The target is a haemolysin activator HlyB C-terminal domain-containing protein from Sphingomonas.

Target sequence: MAGTANASRLSGSFWLVTRNGGGVTNAPLGGQLGGSQAGVRLAYLLDRKHRVAAMVRVTSPLGSGLREAAIGLEWQPTRLPVRIVAEQRIAIDGGKGGPAIELVGGFGALPIGAGFRLESYAQAGAIHRDRTEGFVDGAAHLSHPVATLGAIPIDLGAGLWGGAQRGAERLDIGPSLTASLPIASQRLRVSLDWRQRIAGAARPGSGVALTLGADF

Starting nanobody binder, numbered sequentially along its chain: QVQLVETGGGLVQPGGSLRLSCAASGFDFGDYNMGWARQVPGKGLEWVSYIAVIGYIYYQDSVKGRFTISRDNAKSTVYLQMNSLKPEDTAVYYCATQQFQYPPYSSRLSWGQGTQVTVSS

All structures and binding changes described here are computed predictions, not laboratory observations.

## Trial 1: Positions 103 and 105

What happens with tyrosine in place of Pro103 and isoleucine in place of Tyr105? In the binder's CDR3 loop, Pro103 rests on the target's Trp15, while Tyr105 contacts Trp15, Val17 and Thr211 and hydrogen-bonds to the target's backbone.

Prediction: Computed binding goes down sharply, so the starting design remains the reference, the best so far. The pose shifts, with Tyr103 reaching the target's Tyr121 and Gln123 and Ile105 only Arg189. Losing Tyr105's bonds may contribute.

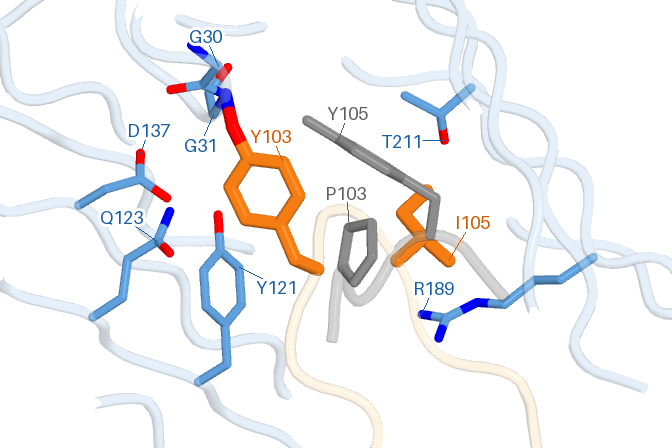
Tyrosine at 103 and isoleucine at 105 with target Gly30, Tyr121, Gln123 and Arg189 (old side chains gray, new orange, target blue). Only one of the repeated predictions is pictured each time, with dashes for its possible hydrogen bonds; the text goes by what most predictions agree on, which may be fewer bonds.

## Trial 2: Positions 58 and 106

What about serine in place of Tyr58 and glutamine in place of Ser106? Tyr58, in CDR2, lies against the target's Pro111 and Gly113; Ser106, in CDR3, hydrogen-bonds to its Asp215.

Prediction: The predicted loss is large, and no reliable pose emerges. Losing the ring at 58 could matter, as could crowding at 106.

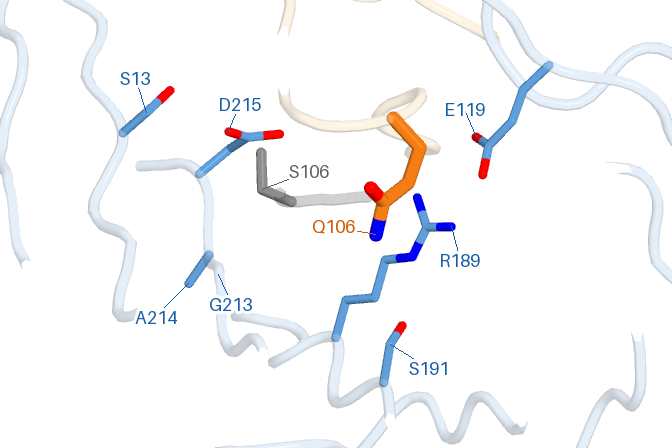
Glutamine at 106, overlaid on the earlier design's pose, with target Gly213, Ala214 and Asp215.

## Trial 3: Positions 28 and 58

How does the binder fare with glutamine in place of Asp28 and isoleucine in place of Tyr58? Asp28, in CDR1, grazes the target's Arg48, while Tyr58 covers its Pro111.

Prediction: This is expected to be a much weaker binder, and its placement is uncertain. Suspicion falls on position 58, changed in the previous trial too.

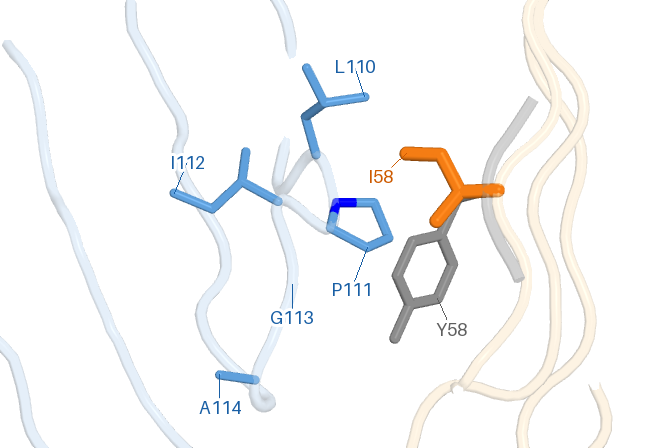
Isoleucine at 58 with target Pro111, Ile112 and Gly113.

## Trial 4: Positions 102 and 107

What follows from phenylalanine in place of Tyr102 and tryptophan in place of Ser107, both in CDR3? Tyr102 contacts the target's Val104 and hydrogen-bonds to Gln123; Ser107 brushes its Arg189 and Asp215.

Prediction: Computed binding goes down. Phe102, without a hydroxyl, loses the bond and meets the target's Arg41 and Glu74, while Trp107 lies along its Gly106 to Gly108. Neighbouring binder residues lose contacts, suggesting a disturbed loop.

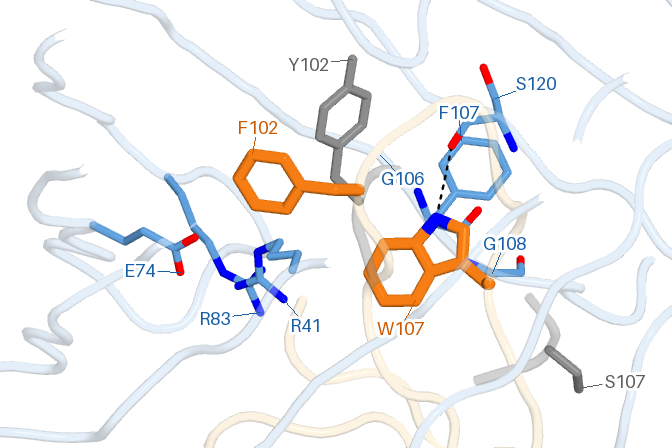
Phenylalanine at 102 and tryptophan at 107 with target Arg41, Glu74 and Phe107.

## Trial 5: Positions 100 and 105

What comes of tyrosine in place of Phe100 and isoleucine in place of Tyr105? Phe100, in CDR3, spans the target's Val104 to Phe107 and Tyr121; Tyr105 bonds to the target's backbone.

Prediction: The pair brings a predicted loss. Tyr100 keeps only the target's Gly106 and Phe107, perhaps because a hydroxyl suits this largely nonpolar patch poorly. Ile105 again forfeits the backbone bonds, so either substitution could be responsible.

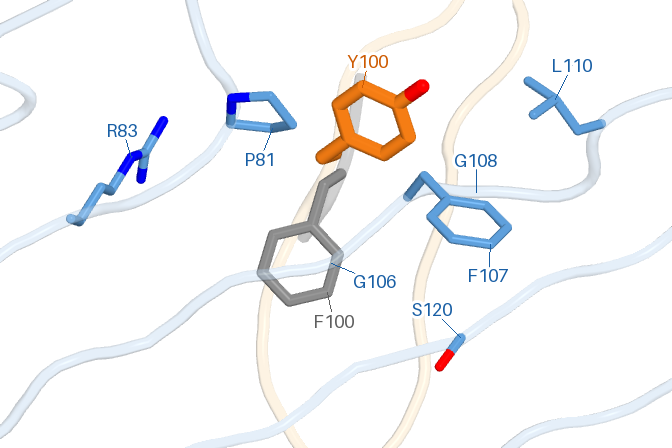
Tyrosine at 100 with target Pro81, Gly106 and Phe107.

## Trial 6: Position 58

What does leucine in place of Tyr58 do alone? The original ring sits against the target's Pro111 and Gly113.

Prediction: Computed binding goes down steeply, again without a trustworthy pose. Serine, isoleucine and leucine have now all accompanied large losses, suggesting that greasiness is not enough. Flat aromatic rings stack well against proline and exposed backbone.

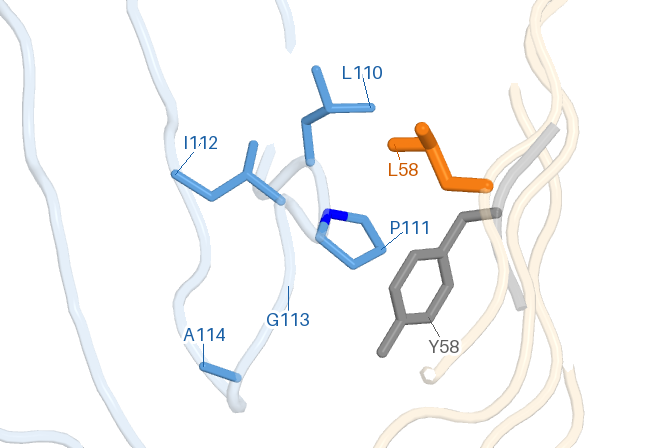
Leucine at 58 with target Leu110, Pro111 and Gly113.

## Trial 7: Position 102

What is the effect of glycine in place of Tyr102, whose side chain meets the target's Val104 and bonds to its Gln123?

Prediction: There is a predicted gain, and this becomes the reference. Gly102 hardly touches the target, but the pose shifts. The binder's Gln101 gains a backbone hydrogen bond with target Arg83, Pro103 moves onto target Tyr121, and Pro104 onto target Trp15. Removing a ring and freeing the backbone probably lets the loop settle better.

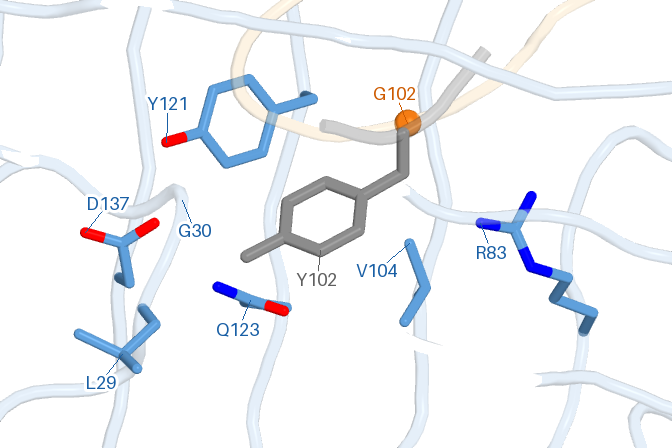
Glycine at 102 with target Arg83, Val104 and Gln123.

## Trial 8: Positions 33 and 107

What changes with aspartate in place of Asn33 and tyrosine in place of Ser107? Asn33, in CDR1, has no lasting target contact; Ser107 makes a backbone hydrogen bond with the target's Asp215.

Prediction: This is expected to be a stronger binder, and both substitutions enter the reference. Tyr107 keeps the bond and adds contacts with the target's Gly108, Ala109, Arg187 and Arg189, while Asp33 only skims Leu110. The binder's Asp28 also forms a salt bridge with target Arg48. The added contacts may help, but neither substitution is tested alone.

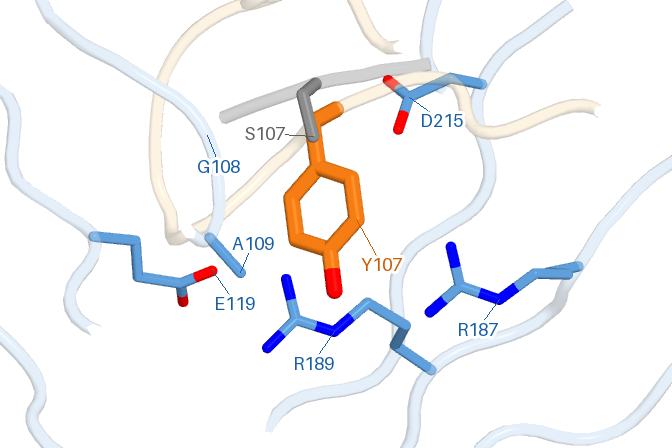
Tyrosine at 107 with target Ala109, Arg187, Arg189 and Asp215.

## Trial 9: Positions 52 and 103

What about valine in place of Ala52 and methionine in place of Pro103? Ala52, in CDR2, grazes the target's Leu110, and Pro103 leans on its Tyr121.

Prediction: A large predicted loss results. Val52 still only grazes Leu110, and Met103 turns to the target's Trp15. These modest contact changes do not explain so large a drop.

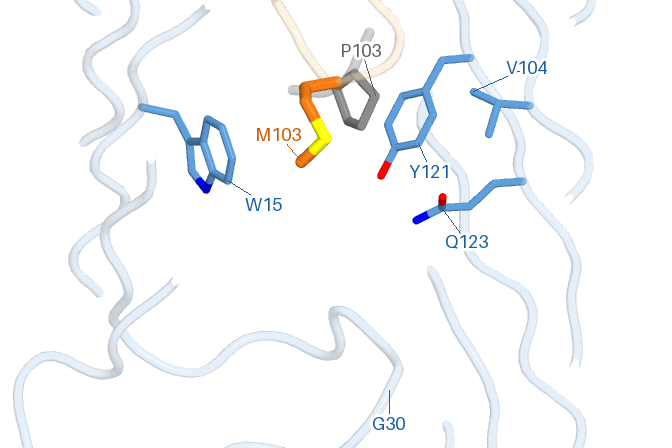
Methionine at 103 with target Trp15 and Tyr121.

## Trial 10: Positions 105 and 109

What happens with phenylalanine in place of Tyr105 and glutamate in place of Leu109? Tyr105 now lies against the target's Glu119, Ala139, His141 and Trp161; Leu109, also in CDR3, has no persistent partner.

Prediction: Computed binding goes up, and the reference takes both substitutions. Phe105 settles on the target's Arg189 and Thr211 to Gly213. Glu109 forms a salt bridge with the target's Arg117, which the binder's framework Trp47 now touches too. The new charge pair is a plausible contributor.

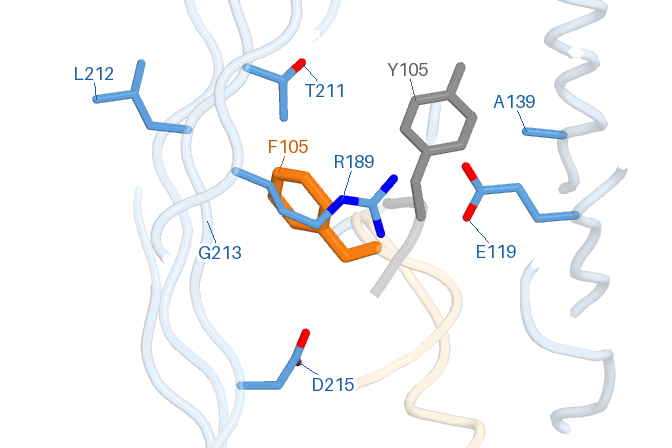
Phenylalanine at 105 with target Arg189, Thr211, Leu212 and Gly213.

## Trial 11: Positions 53 and 105

What follows from asparagine in place of Val53 and arginine in place of Phe105? Val53, in CDR2, touches the target's Pro81 and makes a backbone hydrogen bond with Arg79; Phe105 sits by its Arg189 and Thr211.

Prediction: Computed binding holds about level, so the reference stays. Asn53 makes little contact. Arg105 forms a salt bridge with the target's Glu119 and a hydrogen bond with Ser191, but its positive charge near target Arg189 may offset them.

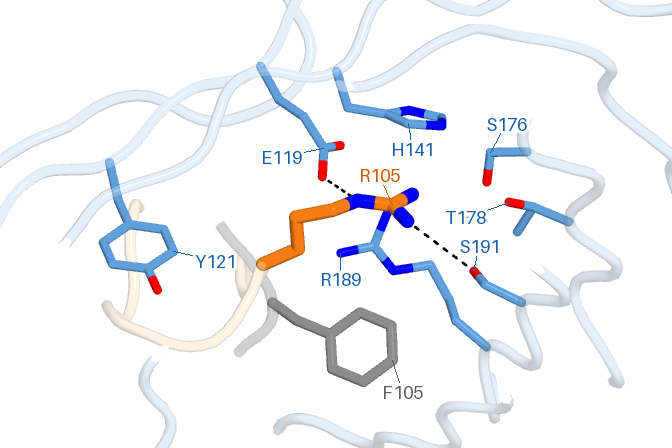
Arginine at 105 with target Glu119, Arg189 and Ser191.

## Trial 12: Positions 107 and 108

How does the binder fare with serine in place of Tyr107 and lysine in place of Arg108? Tyr107 contacts the target's Gly108, Ala109, Glu119 and Arg189; Arg108, next along CDR3, lies on its Asp215 and Phe216.

Prediction: No clear change is predicted, and neither is kept. Lys108 makes only light contact, while Ser107 regains the backbone bond with target Asp215, possibly making up for the missing ring. Tyr107 appears dispensable here.

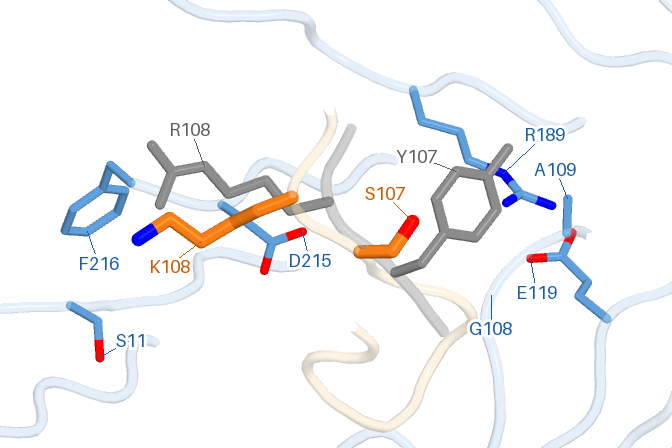
Serine at 107 and lysine at 108 with target Arg189, Asp215 and Phe216.

## Trial 13: Positions 56 and 109

What comes of methionine in place of Tyr56 and glutamine in place of Glu109? Tyr56, in CDR2, touches the target's Leu110 and hydrogen-bonds to the backbone of Pro111; Glu109 pairs with its Arg117.

Prediction: A weaker binder is expected. Met56 keeps the Leu110 contact but loses the bond, and uncharged Gln109 trades the salt bridge for a hydrogen bond with target Arg187. Either missing interaction could account for the result.

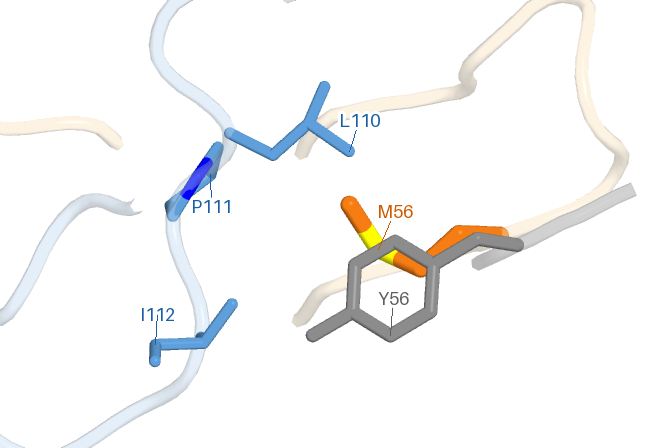
Methionine at 56 with target Leu110, Pro111 and Ile112.

## Trial 14: Positions 26 and 53

What is the effect of aspartate in place of Gly26 and leucine in place of Val53? Gly26, in CDR1, brushes the target's Gly3, Ala7 and Ser8; Val53 meets its Arg79 and Pro81.

Prediction: Computed binding scarcely moves, leaving the reference as it is. Both new residues touch the target lightly, and the binder's Asp28 loses its salt bridge with target Arg48. These contacts seem to contribute little.

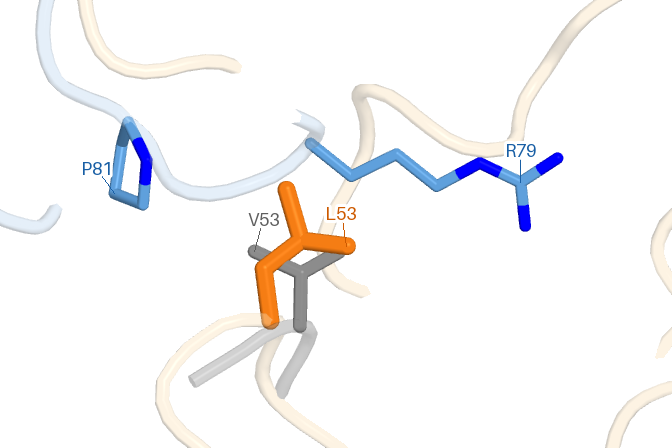
Leucine at 53 with target Arg79 and Pro81.

## Trial 15: Positions 101 and 103

What changes with glycine in place of Gln101 and tyrosine in place of Pro103? Gln101 makes a backbone bond with the target's Arg83 and touches Asp215; Pro103 rests on its Tyr121.

Prediction: The variant is expected to bind about as well, and is not adopted. Gly101 loosens its contacts, while Tyr103 spreads over the target's Leu29, Gly30, Tyr121 and Gln123. The effects may cancel, or the nearby glycines may accommodate a ring that accompanied a large loss in trial 1.

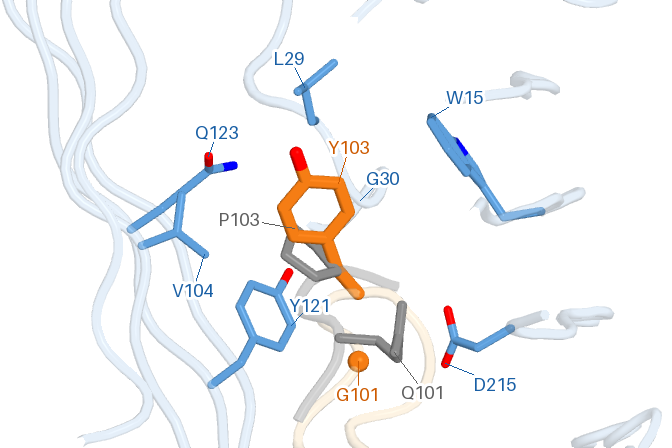
Glycine at 101 and tyrosine at 103 with target Leu29, Gly30, Tyr121 and Gln123.

## Trial 16: Position 105

What does tyrosine in place of Phe105 do alone? The phenylalanine lies against the target's Arg189 and Thr211 to Gly213.

Prediction: Computed binding is essentially unchanged, and Phe105 stays. Tyr105 instead hydrogen-bonds with the target's Trp161 and, through the backbone, with Arg189. Since either ring serves, the predicted gain in trial 10 most likely comes from Glu109.

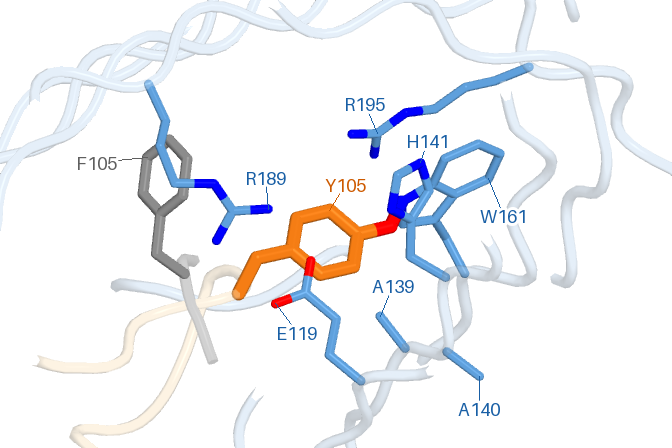
Tyrosine at 105 with target Trp161 and Arg189.

## Trial 17: Positions 103 and 109

What about isoleucine in place of Pro103 and leucine in place of Glu109? Pro103 contacts the target's Tyr121, and Glu109 pairs with its Arg117.

Prediction: Computed binding goes down. Ile103 moves to the target's Ser13, Trp15, Leu29 and Arg41, while Leu109 finds no steady partner. As in trial 13, the salt bridge and the binder's Trp47 contact with Arg117 disappear together, a likely cost, though Ile103 may share the blame.

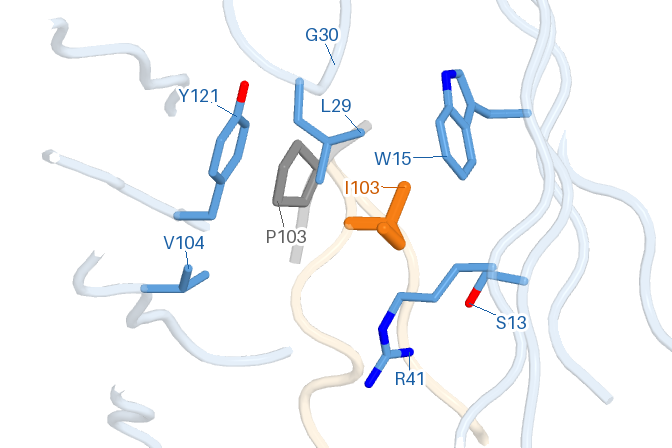
Isoleucine at 103 with target Ser13, Trp15, Leu29 and Arg41.

## The final design

The best design overall comes from trial 10 and carries Asp33, Gly102, Phe105, Tyr107 and Glu109. It is expected to be a much stronger binder than the starting design, and its interface is modelled with confidence.

Final sequence: QVQLVETGGGLVQPGGSLRLSCAASGFDFGDYDMGWARQVPGKGLEWVSYIAVIGYIYYQDSVKGRFTISRDNAKSTVYLQMNSLKPEDTAVYYCATQQFQGPPFSYRESWGQGTQVTVSS

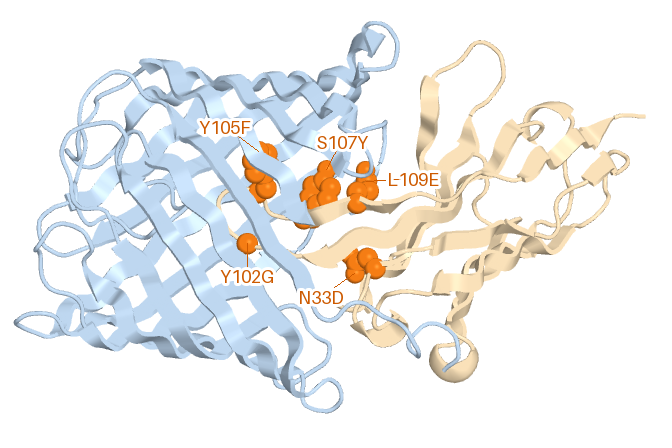
The whole final complex, with the target pale blue, the binder pale orange and side chains that differ from the start as orange spheres.

## What this target wants

The predictions favor aromatic cover for the target's Leu110 to Gly113, supplied by the binder's Trp47, Tyr50, Tyr56 and Tyr58. The evidence is strongest for Tyr58, which no tested non-aromatic residue replaces successfully. In CDR3, they favor keeping Phe100 across the target's Val104 to Phe107, a flexible glycine at 102, and glutamate at 109 to pair with target Arg117.

Binder position 105 accepts phenylalanine, tyrosine or arginine, and positions 26, 53, 101, 107 and 108 show some latitude. Proline remains the safest choice at 103. Isoleucine at 105, tyrosine at 100, tryptophan at 107, valine at 52, methionine at 56 and loss of the charge at 109 are best avoided, although each of those predicted losses involves a second substitution.